# Side-chain replacements in a minibinder against a Flavobacteriaceae LacI-type protein

An exposed β-strand poses two chemical problems for a binder. Its backbone needs hydrogen-bond partners in the correct register, while the neighbouring helices present nonpolar patches bordered by charged groups. The target here, an HTH lacI-type domain-containing protein from Flavobacteriaceae, offered such a site to a 74-residue minibinder. All structures and effects on binding described here are computed estimates, plausible but never measured.

Target sequence, possibly one domain of the protein: MTTLKKISHLTGFSISTISKALNDKHDINVDTKRIIQEFALKTDYRPNKNALALRSSKSSIIAIIVPRINNALYSEMLYDIQKCASKKGYRIMLFQSFEEVATIKHYLEDINDGSVDAAIVLTINKNIENEISLSKRRNLPTVFIQINHEQSNFNIKESCAELFENLLKQIN

Starting binder: EIYILFIFVYIPGDGDDDKPRFIIVVVIPFNPSNPDDAKKFMKLISDALEAAEKRYGSDNDDELEKALKKALKQ

A model of the two together, with the target as the first chain:
Amino acid sequence: MTTLKKISHLTGFSISTISKALNDKHDINVDTKRIIQEFALKTDYRPNKNALALRSSKSSIIAIIVPRINNALYSEMLYDIQKCASKKGYRIMLFQSFEEVATIKHYLEDINDGSVDAAIVLTINKNIENEISLSKRRNLPTVFIQINHEQSNFNIKESCAELFENLLKQIN
Amino acid sequence: EIYILFIFVYIPGDGDDDKPRFIIVVVIPFNPSNPDDAKKFMKLISDALEAAEKRYGSDNDDELEKALKKALKQ
């Protein structure tokens, strides 16, 4: 959540000026008011970049792409996700990928039209980050949850930390 | 049964190499029958989505990446 202090830091306007602009007061310069209101809109709930600003009403829908719904693990994860989303005022749009990368890509591209606010993808594909490539102009927040079976008795905490550090190097 | 979850955010490629980027949020063990694991899982997803949302509202990828890493360390 963006605060008045954070908006003040990022825009350079005083907290008083920002407060006046967000309350639509008439004792502030019209251009200044518009700049602040547009910035707050852009940062306060959903990105409002260029073309997306024209279609940027929030849907309050989160898309969830799962391999299939008739699986105990995915059903339990869906239960947890939907329960949390409902508490935050979100509805769910559900898709089944059947572990096909082309299907995941198809749905992610299809919903990049402003119909949902975010996407969560569940997959057991250990190579998904190398196989998935989405359109360059994309402003849909998308989180991947890659699920791996662990059958080893090795130190899971140490292994997870090592995997995390290796992936950080790859991203940077 | 215990699983290993990799939770990461997709960043679309818009540079010269056109390759997507991923920001790794966390790698955690997960037992779906354990309510504490479910709570941790949902908090991490919620934090990841919030961080991804802030990235799309920022003009500076470096500044956004720092904010994301800071928010998710906790």

In the starting model, the binder's first strand paired with target T142, F144, Q146 and N148, and its first helix lay against target M77, I81 and C84. Each variant was made from, and compared with, the reference, meaning the best design up to that point. All replacements were in the binder, and target residues are labelled as such.

## The first helix and the pairing strand

S46D, in the first helix, left predicted binding about the same. Serine had hydrogen-bonded to target K88, and aspartate formed a salt bridge with it. Exchanging one polar interaction for another may gain little where water competes for both. The starting design remained the reference.

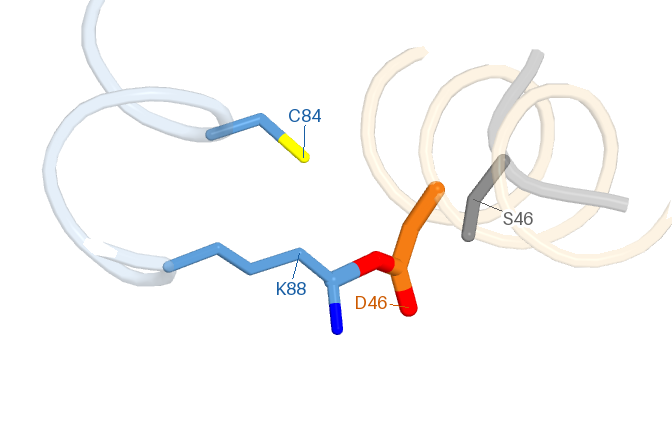
S46D near target C84 and K88, with the old side chain in gray, the new one in orange and target residues in blue. The close-ups each come from a single predicted structure, whose polar contacts are dashed; the description keeps to bonds found in a majority of the models.

The variant carrying L5I, I28L and S46E ranked worse and was dropped. In the pairing strand, L5 had packed against target M77, I145 and I147, whereas isoleucine reached only I147. E46 touched target K88 without a salt bridge, and position 28 lost its marginal contact with target C160. The binder shifted, and F30, F41 and L49 also lost nonpolar contacts. Looser packing was a plausible cause, although no single replacement could be blamed.

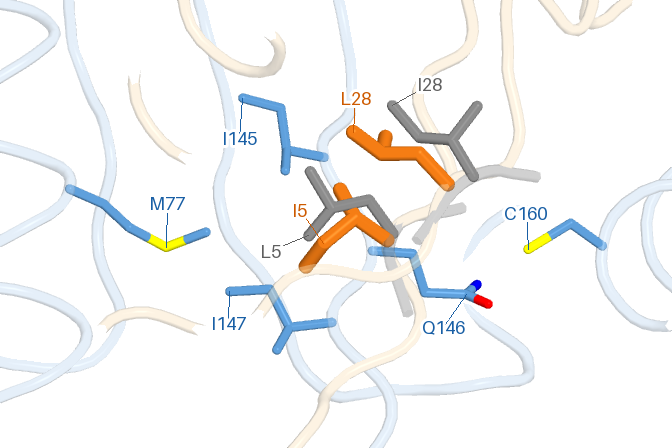
L5I and I28L with target M77, I145, I147 and C160.

Together, Y3F, P20R and P29E made predicted binding far weaker, and the variant was set aside. Y3 had rested on target L73, I147 and H149, P29 on target I156, and the loop residue P20 had only grazed the target. No reliable complex was obtained. Placing a carboxylate beside a nonpolar residue or removing two backbone-restraining prolines could have contributed.

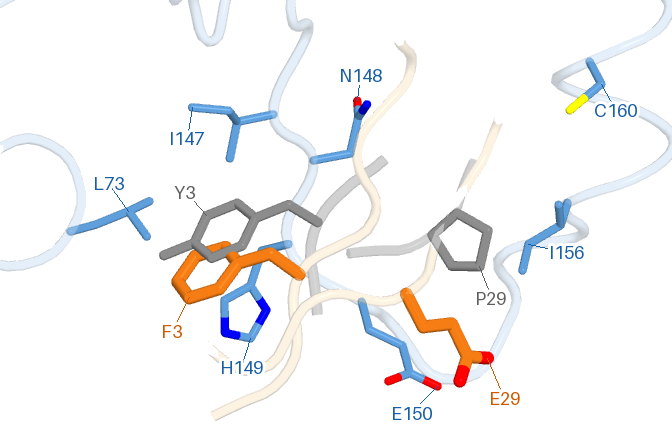
Y3F and P29E with target L73, I147, H149 and I156.

M42F, I45F and Y56F ranked far worse as a set and were not kept. The helix residues M42 and I45 had covered target D80, I81, C84, I120 and I145, while Y56 hydrogen-bonded to the backbone of target L140. The model could not place this variant with confidence. Rigid rings may have crowded the helix face, and F56 lacked the hydroxyl for that hydrogen bond.

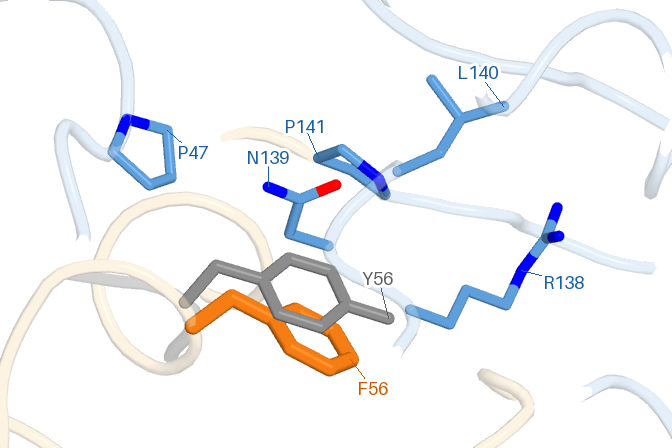
Y56F, laid onto the earlier design's pose, with target N139, L140 and P141.

## Loop positions and the sheet

G57A, in the loop after the first helix, made no appreciable difference to predicted binding. Neither glycine nor alanine held a steady contact with the target, so the added methyl group apparently had little to offer, although the binder moved. The reference was unchanged.

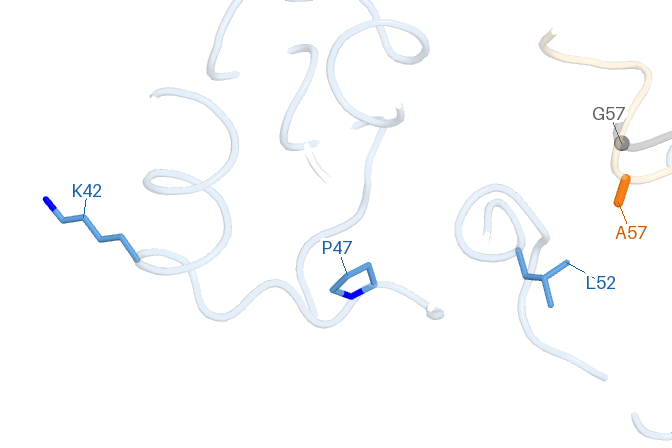
G57A with target K42, P47 and L52.

Y3N, L5R and F8I, all in the pairing strand, were jointly expected to hurt severely and were discarded. The original side chains had covered nonpolar surface, including target L73 and I147 for Y3, target M77 and I145 for L5, and target I128 and F144 for F8. The variant had no trustworthy binding geometry, perhaps because it removed two rings and put a charge where leucine had packed.

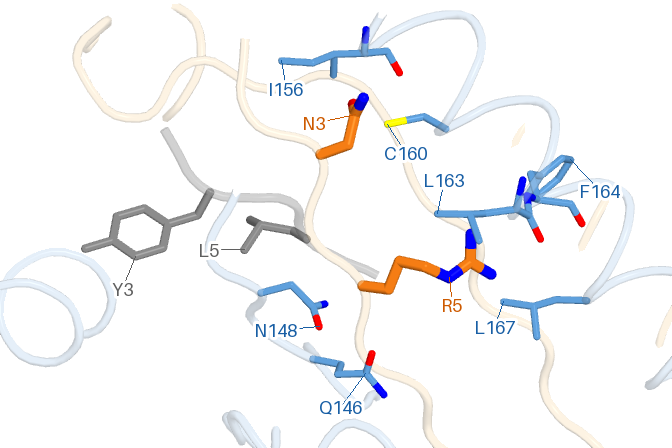
L5R and Y3N, laid onto the earlier design's pose, with target Q146, N148, C160 and L163.

With V9F, F30E and I45L, predicted binding was far weaker, so the reference stood. V9 had lightly brushed target T142 and V143, F30 in the third strand had lain on target M77, and I45 had met target I120 and I145. No dependable arrangement emerged. A charge beside methionine and extra bulk in the pairing strand were both possible causes.

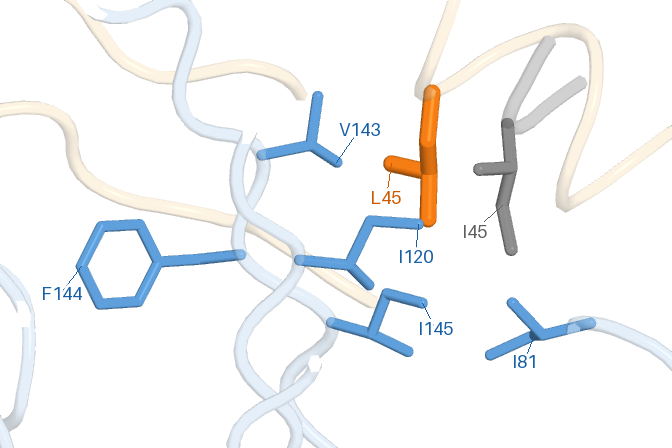
I45L, laid onto the earlier design's pose, with target I81, I120, V143 and I145.

The combination of I4M, I24Q and F30I ranked far worse and was rejected. I4 had paired with target N148 and packed on target E150 and C160. I24 had occupied the patch formed by target F164, L167 and I171, which glutamine would probably suit poorly, and F30I removed the ring from target M77. Because placement was uncertain, these explanations remained tentative.

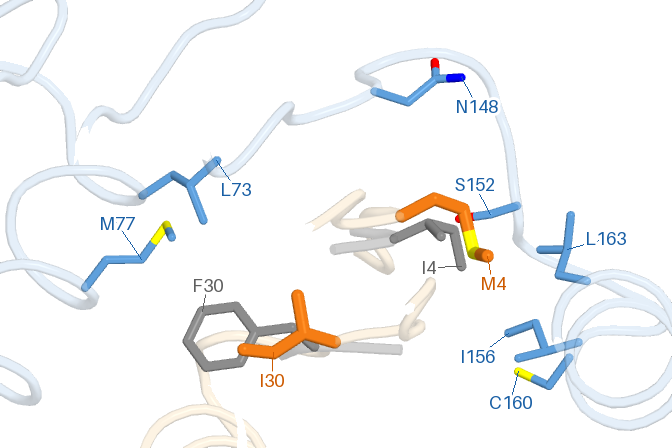
I4M and F30I with target L73, M77, N148 and C160.

## Both faces of the pairing strand and the flanking helices

F6R made predicted binding stronger and became the reference. Phenylalanine had packed on target N148, L163 and L167. Arginine kept the backbone hydrogen bond to target Q146 and lay against target Q146 and L163. As the binder shifted, F8 gained target E129, L163 and L167, while F22 and V27 gave up some packing. Arginine's aliphatic stem and polar tip may have suited this border between nonpolar and polar surface, leaving room for F8.

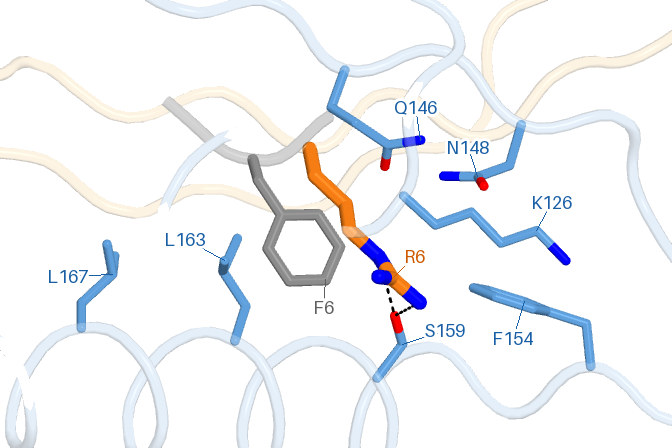
F6R with target K126, Q146, N148, L163 and L167.

D18A, S46D and A71L together ranked better, and all three were carried forward. The loop residue D18 had been only marginally in contact, and alanine made no steady contact. D46 again formed a salt bridge with target K88. In the second helix, L71 reached target C160 and F164, where alanine had held no contact, and the shifted binder brought F22 onto target Q170. Since S46D alone had been neutral earlier, the new leucine packing was an attractive but unproven explanation.

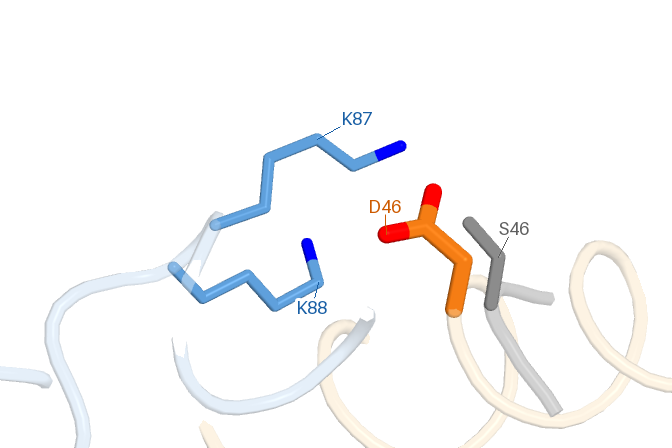
S46D with target K87 and K88.

F8R, D16P and E50D were expected to hurt in combination and were not retained. F8 had packed on target I128, E129, F144, L163 and L167. Arginine kept the backbone pairing and formed a salt bridge with target E129, but lost that packing. R6, which in the reference bonded to target E129 and the backbone of target K126, lost both interactions, suggesting competition between the arginines. A new salt bridge from D50 to target K88 evidently did not compensate, and position 16 stayed out of steady contact.

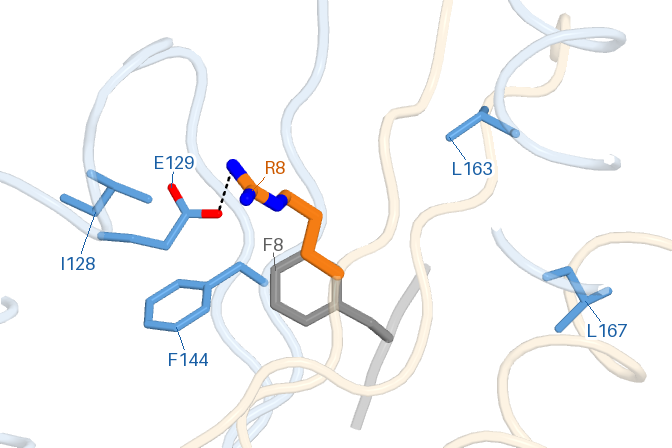
F8R with target I128, E129, F144, L163 and L167.

L5N alone ranked far worse, and leucine was kept. It had packed against target M77 and I147, whereas the asparagine variant could not be positioned reliably. An amide is costly to bury against nonpolar groups and is also a poor strand former. The result agreed with the earlier losses in variants containing L5I or L5R.

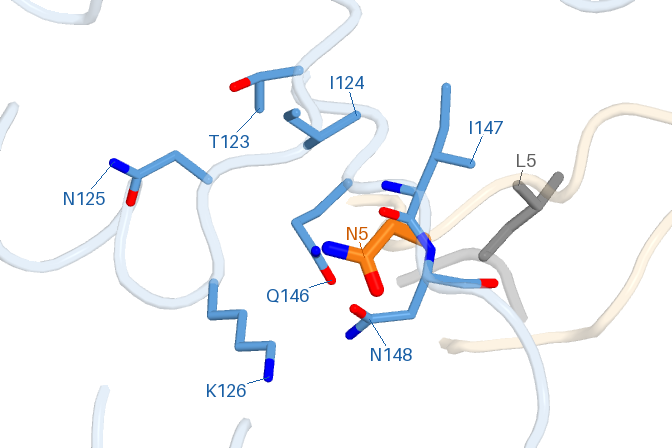
L5N, laid onto the earlier design's pose, with target K126, Q146, I147 and N148.

## The loop after the pairing strand and the aromatic contacts

Predicted binding was stronger with I11L, D16P and F30Y, and this variant became the reference. Position 11 still only skimmed target P141, and Y30 covered target L73 and M77 as phenylalanine had. P16, unlike aspartate, packed on target F13, and in the shifted complex D14 hydrogen-bonded to target S14, although I45 left target I145. Proline may have organized the loop for these contacts. Its effect was not isolated, however, and it had made no steady contact in the earlier variant with F8R.

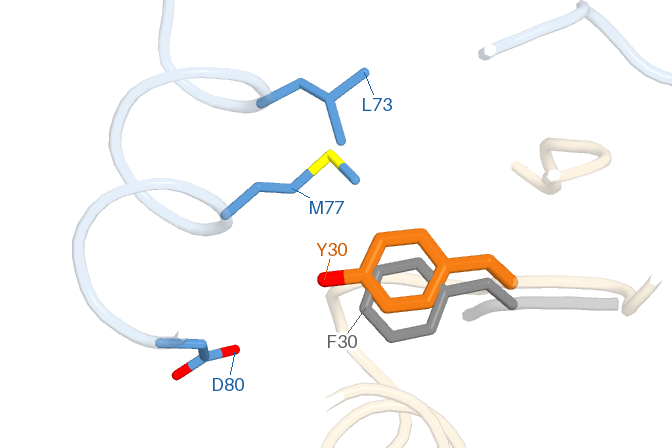
F30Y with target L73, M77 and D80.

On its own, F8R made predicted binding far weaker and was discarded. The ring had been seated among target E129, F144, Q146, L163 and L167, and the arginine variant gave no credible complex. This single replacement tied the loss to position 8, which probably needed nonpolar bulk more than a partner for the nearby glutamate.

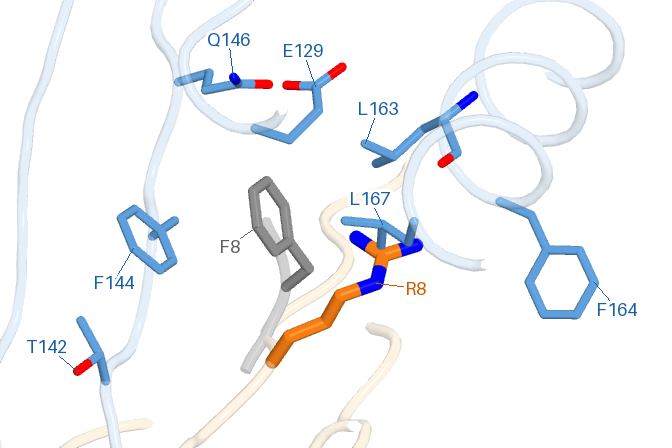
F8R, laid onto the earlier design's pose, with target E129, F144, Q146, L163 and L167.

E53L, near the end of the first helix, ranked worse, so glutamate stayed. Both residues packed on target Y90, and leucine also touched target D117. I45 and L49 gained packing, but V9 lost target V143 and D14 lost its hydrogen bonds to target S14. Those losses may have outweighed the gains, although the local contacts did not explain the result.

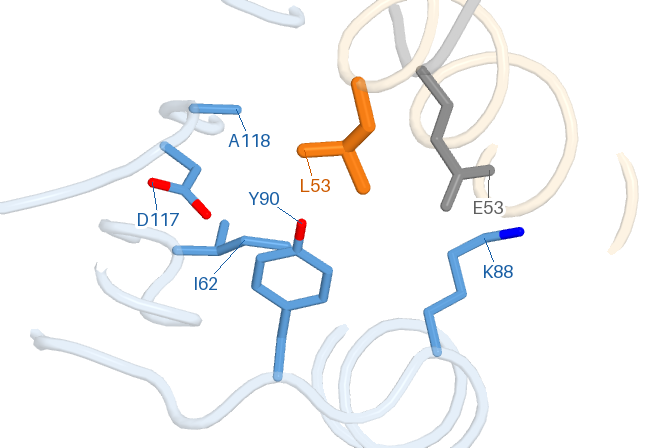
E53L with target K88, Y90 and D117.

F8R with L49I and E53L was expected to hurt badly and was not adopted. Besides repeating the replacements beside target F144 and Y90, it altered L49, which had fitted among target I62, C84, A85 and K88. No well-defined complex resulted. F8R alone had done similar damage, so little could be learned about isoleucine at position 49.

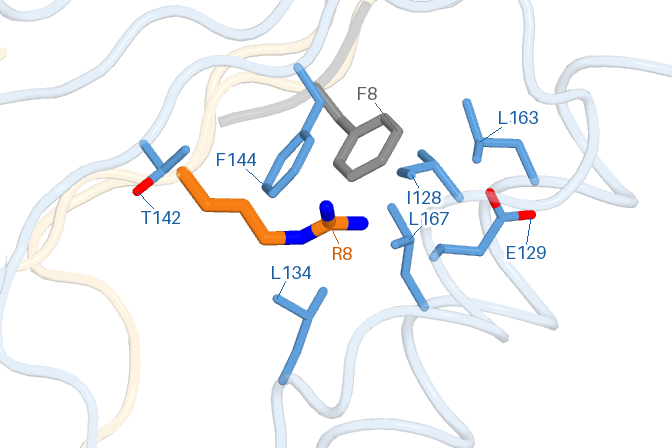
F8R, laid onto the earlier design's pose, with target E129, F144, L163 and L167.

The variant with I2T, F8R and P29R had weaker predicted binding and did not displace the reference. T2 turned a glancing contact into a backbone hydrogen bond with target E150, and R29 exchanged packing on target I156 for a salt bridge with E150. R8 paired with target E129 but no longer packed on target F144, L163 or L167. The new polar contacts may have softened the effect of F8R without making up for the missing ring.

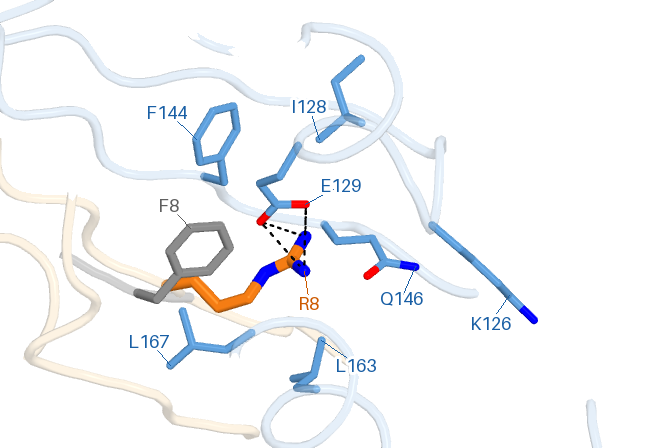
F8R with target E129, F144, Q146, L163 and L167.

F22W, in the second strand, ranked far worse and was dropped. Phenylalanine had packed among target L134, L167, Q170 and I171. Tryptophan lay instead against target E129, I132 and F144, with a backbone hydrogen bond to target Q170. The binder moved, and V9 and P12 lost their packing on target L140, P141 and V143. The larger indole seemingly did not fit the original seat.

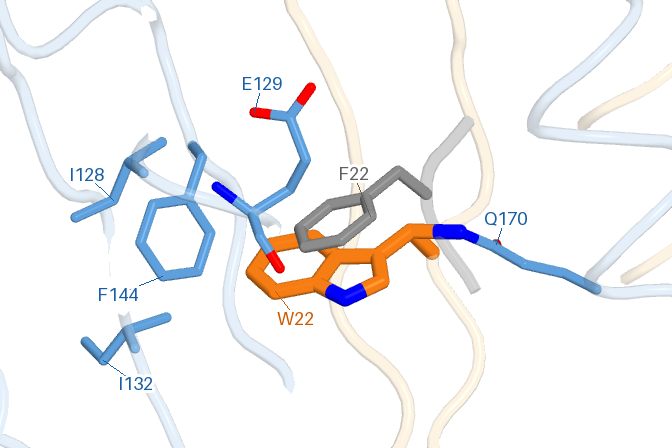
F22W, with the old binder laid onto the new pose, near target E129, I132, F144 and Q170.

## The assembled interface

The best design overall carried F6R, I11L, D16P, D18A, F30Y, S46D and A71L. It ranked far better than the starting design, with a confidently predicted interface.

Final binder: EIYILRIFVYLPGDGPDAKPRFIIVVVIPYNPSNPDDAKKFMKLIDDALEAAEKRYGSDNDDELEKALKKLLKQ

In this model the second helix met target L22, Y45 and P47. L71 no longer showed its earlier contacts, and D46 lay on target C84 without the salt bridge, so neither earlier interaction could be regarded as essential.

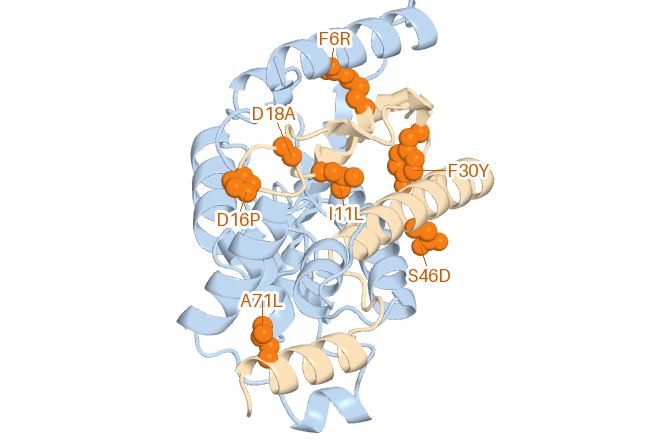
The whole final complex, with the target in pale blue, the binder in pale orange and side chains that differ from the start as orange spheres.

The predictions favored a binder strand paired through positions 4, 6, 8 and 10 with target N148, Q146, F144 and T142. Single replacements supported leucine at position 5 against target M77 and I147, phenylalanine at 8 against target F144, L163 and L167, and phenylalanine at 22 beside target L167 and I171. Arginine was preferred at 6, where it could pack on target L163 and reach target E129 and the K126 backbone.

Less directly, the predictions favored rings at binder positions 3, 30 and 56, aliphatic side chains at 42, 45 and 49 along the target helix bearing C84, and a D14–P16 loop against target F13 and S14. They disfavored asparagine at 5, arginine at 8, tryptophan at 22 and leucine at 53. An added salt bridge was not enough to improve predicted binding, particularly when it displaced nonpolar packing.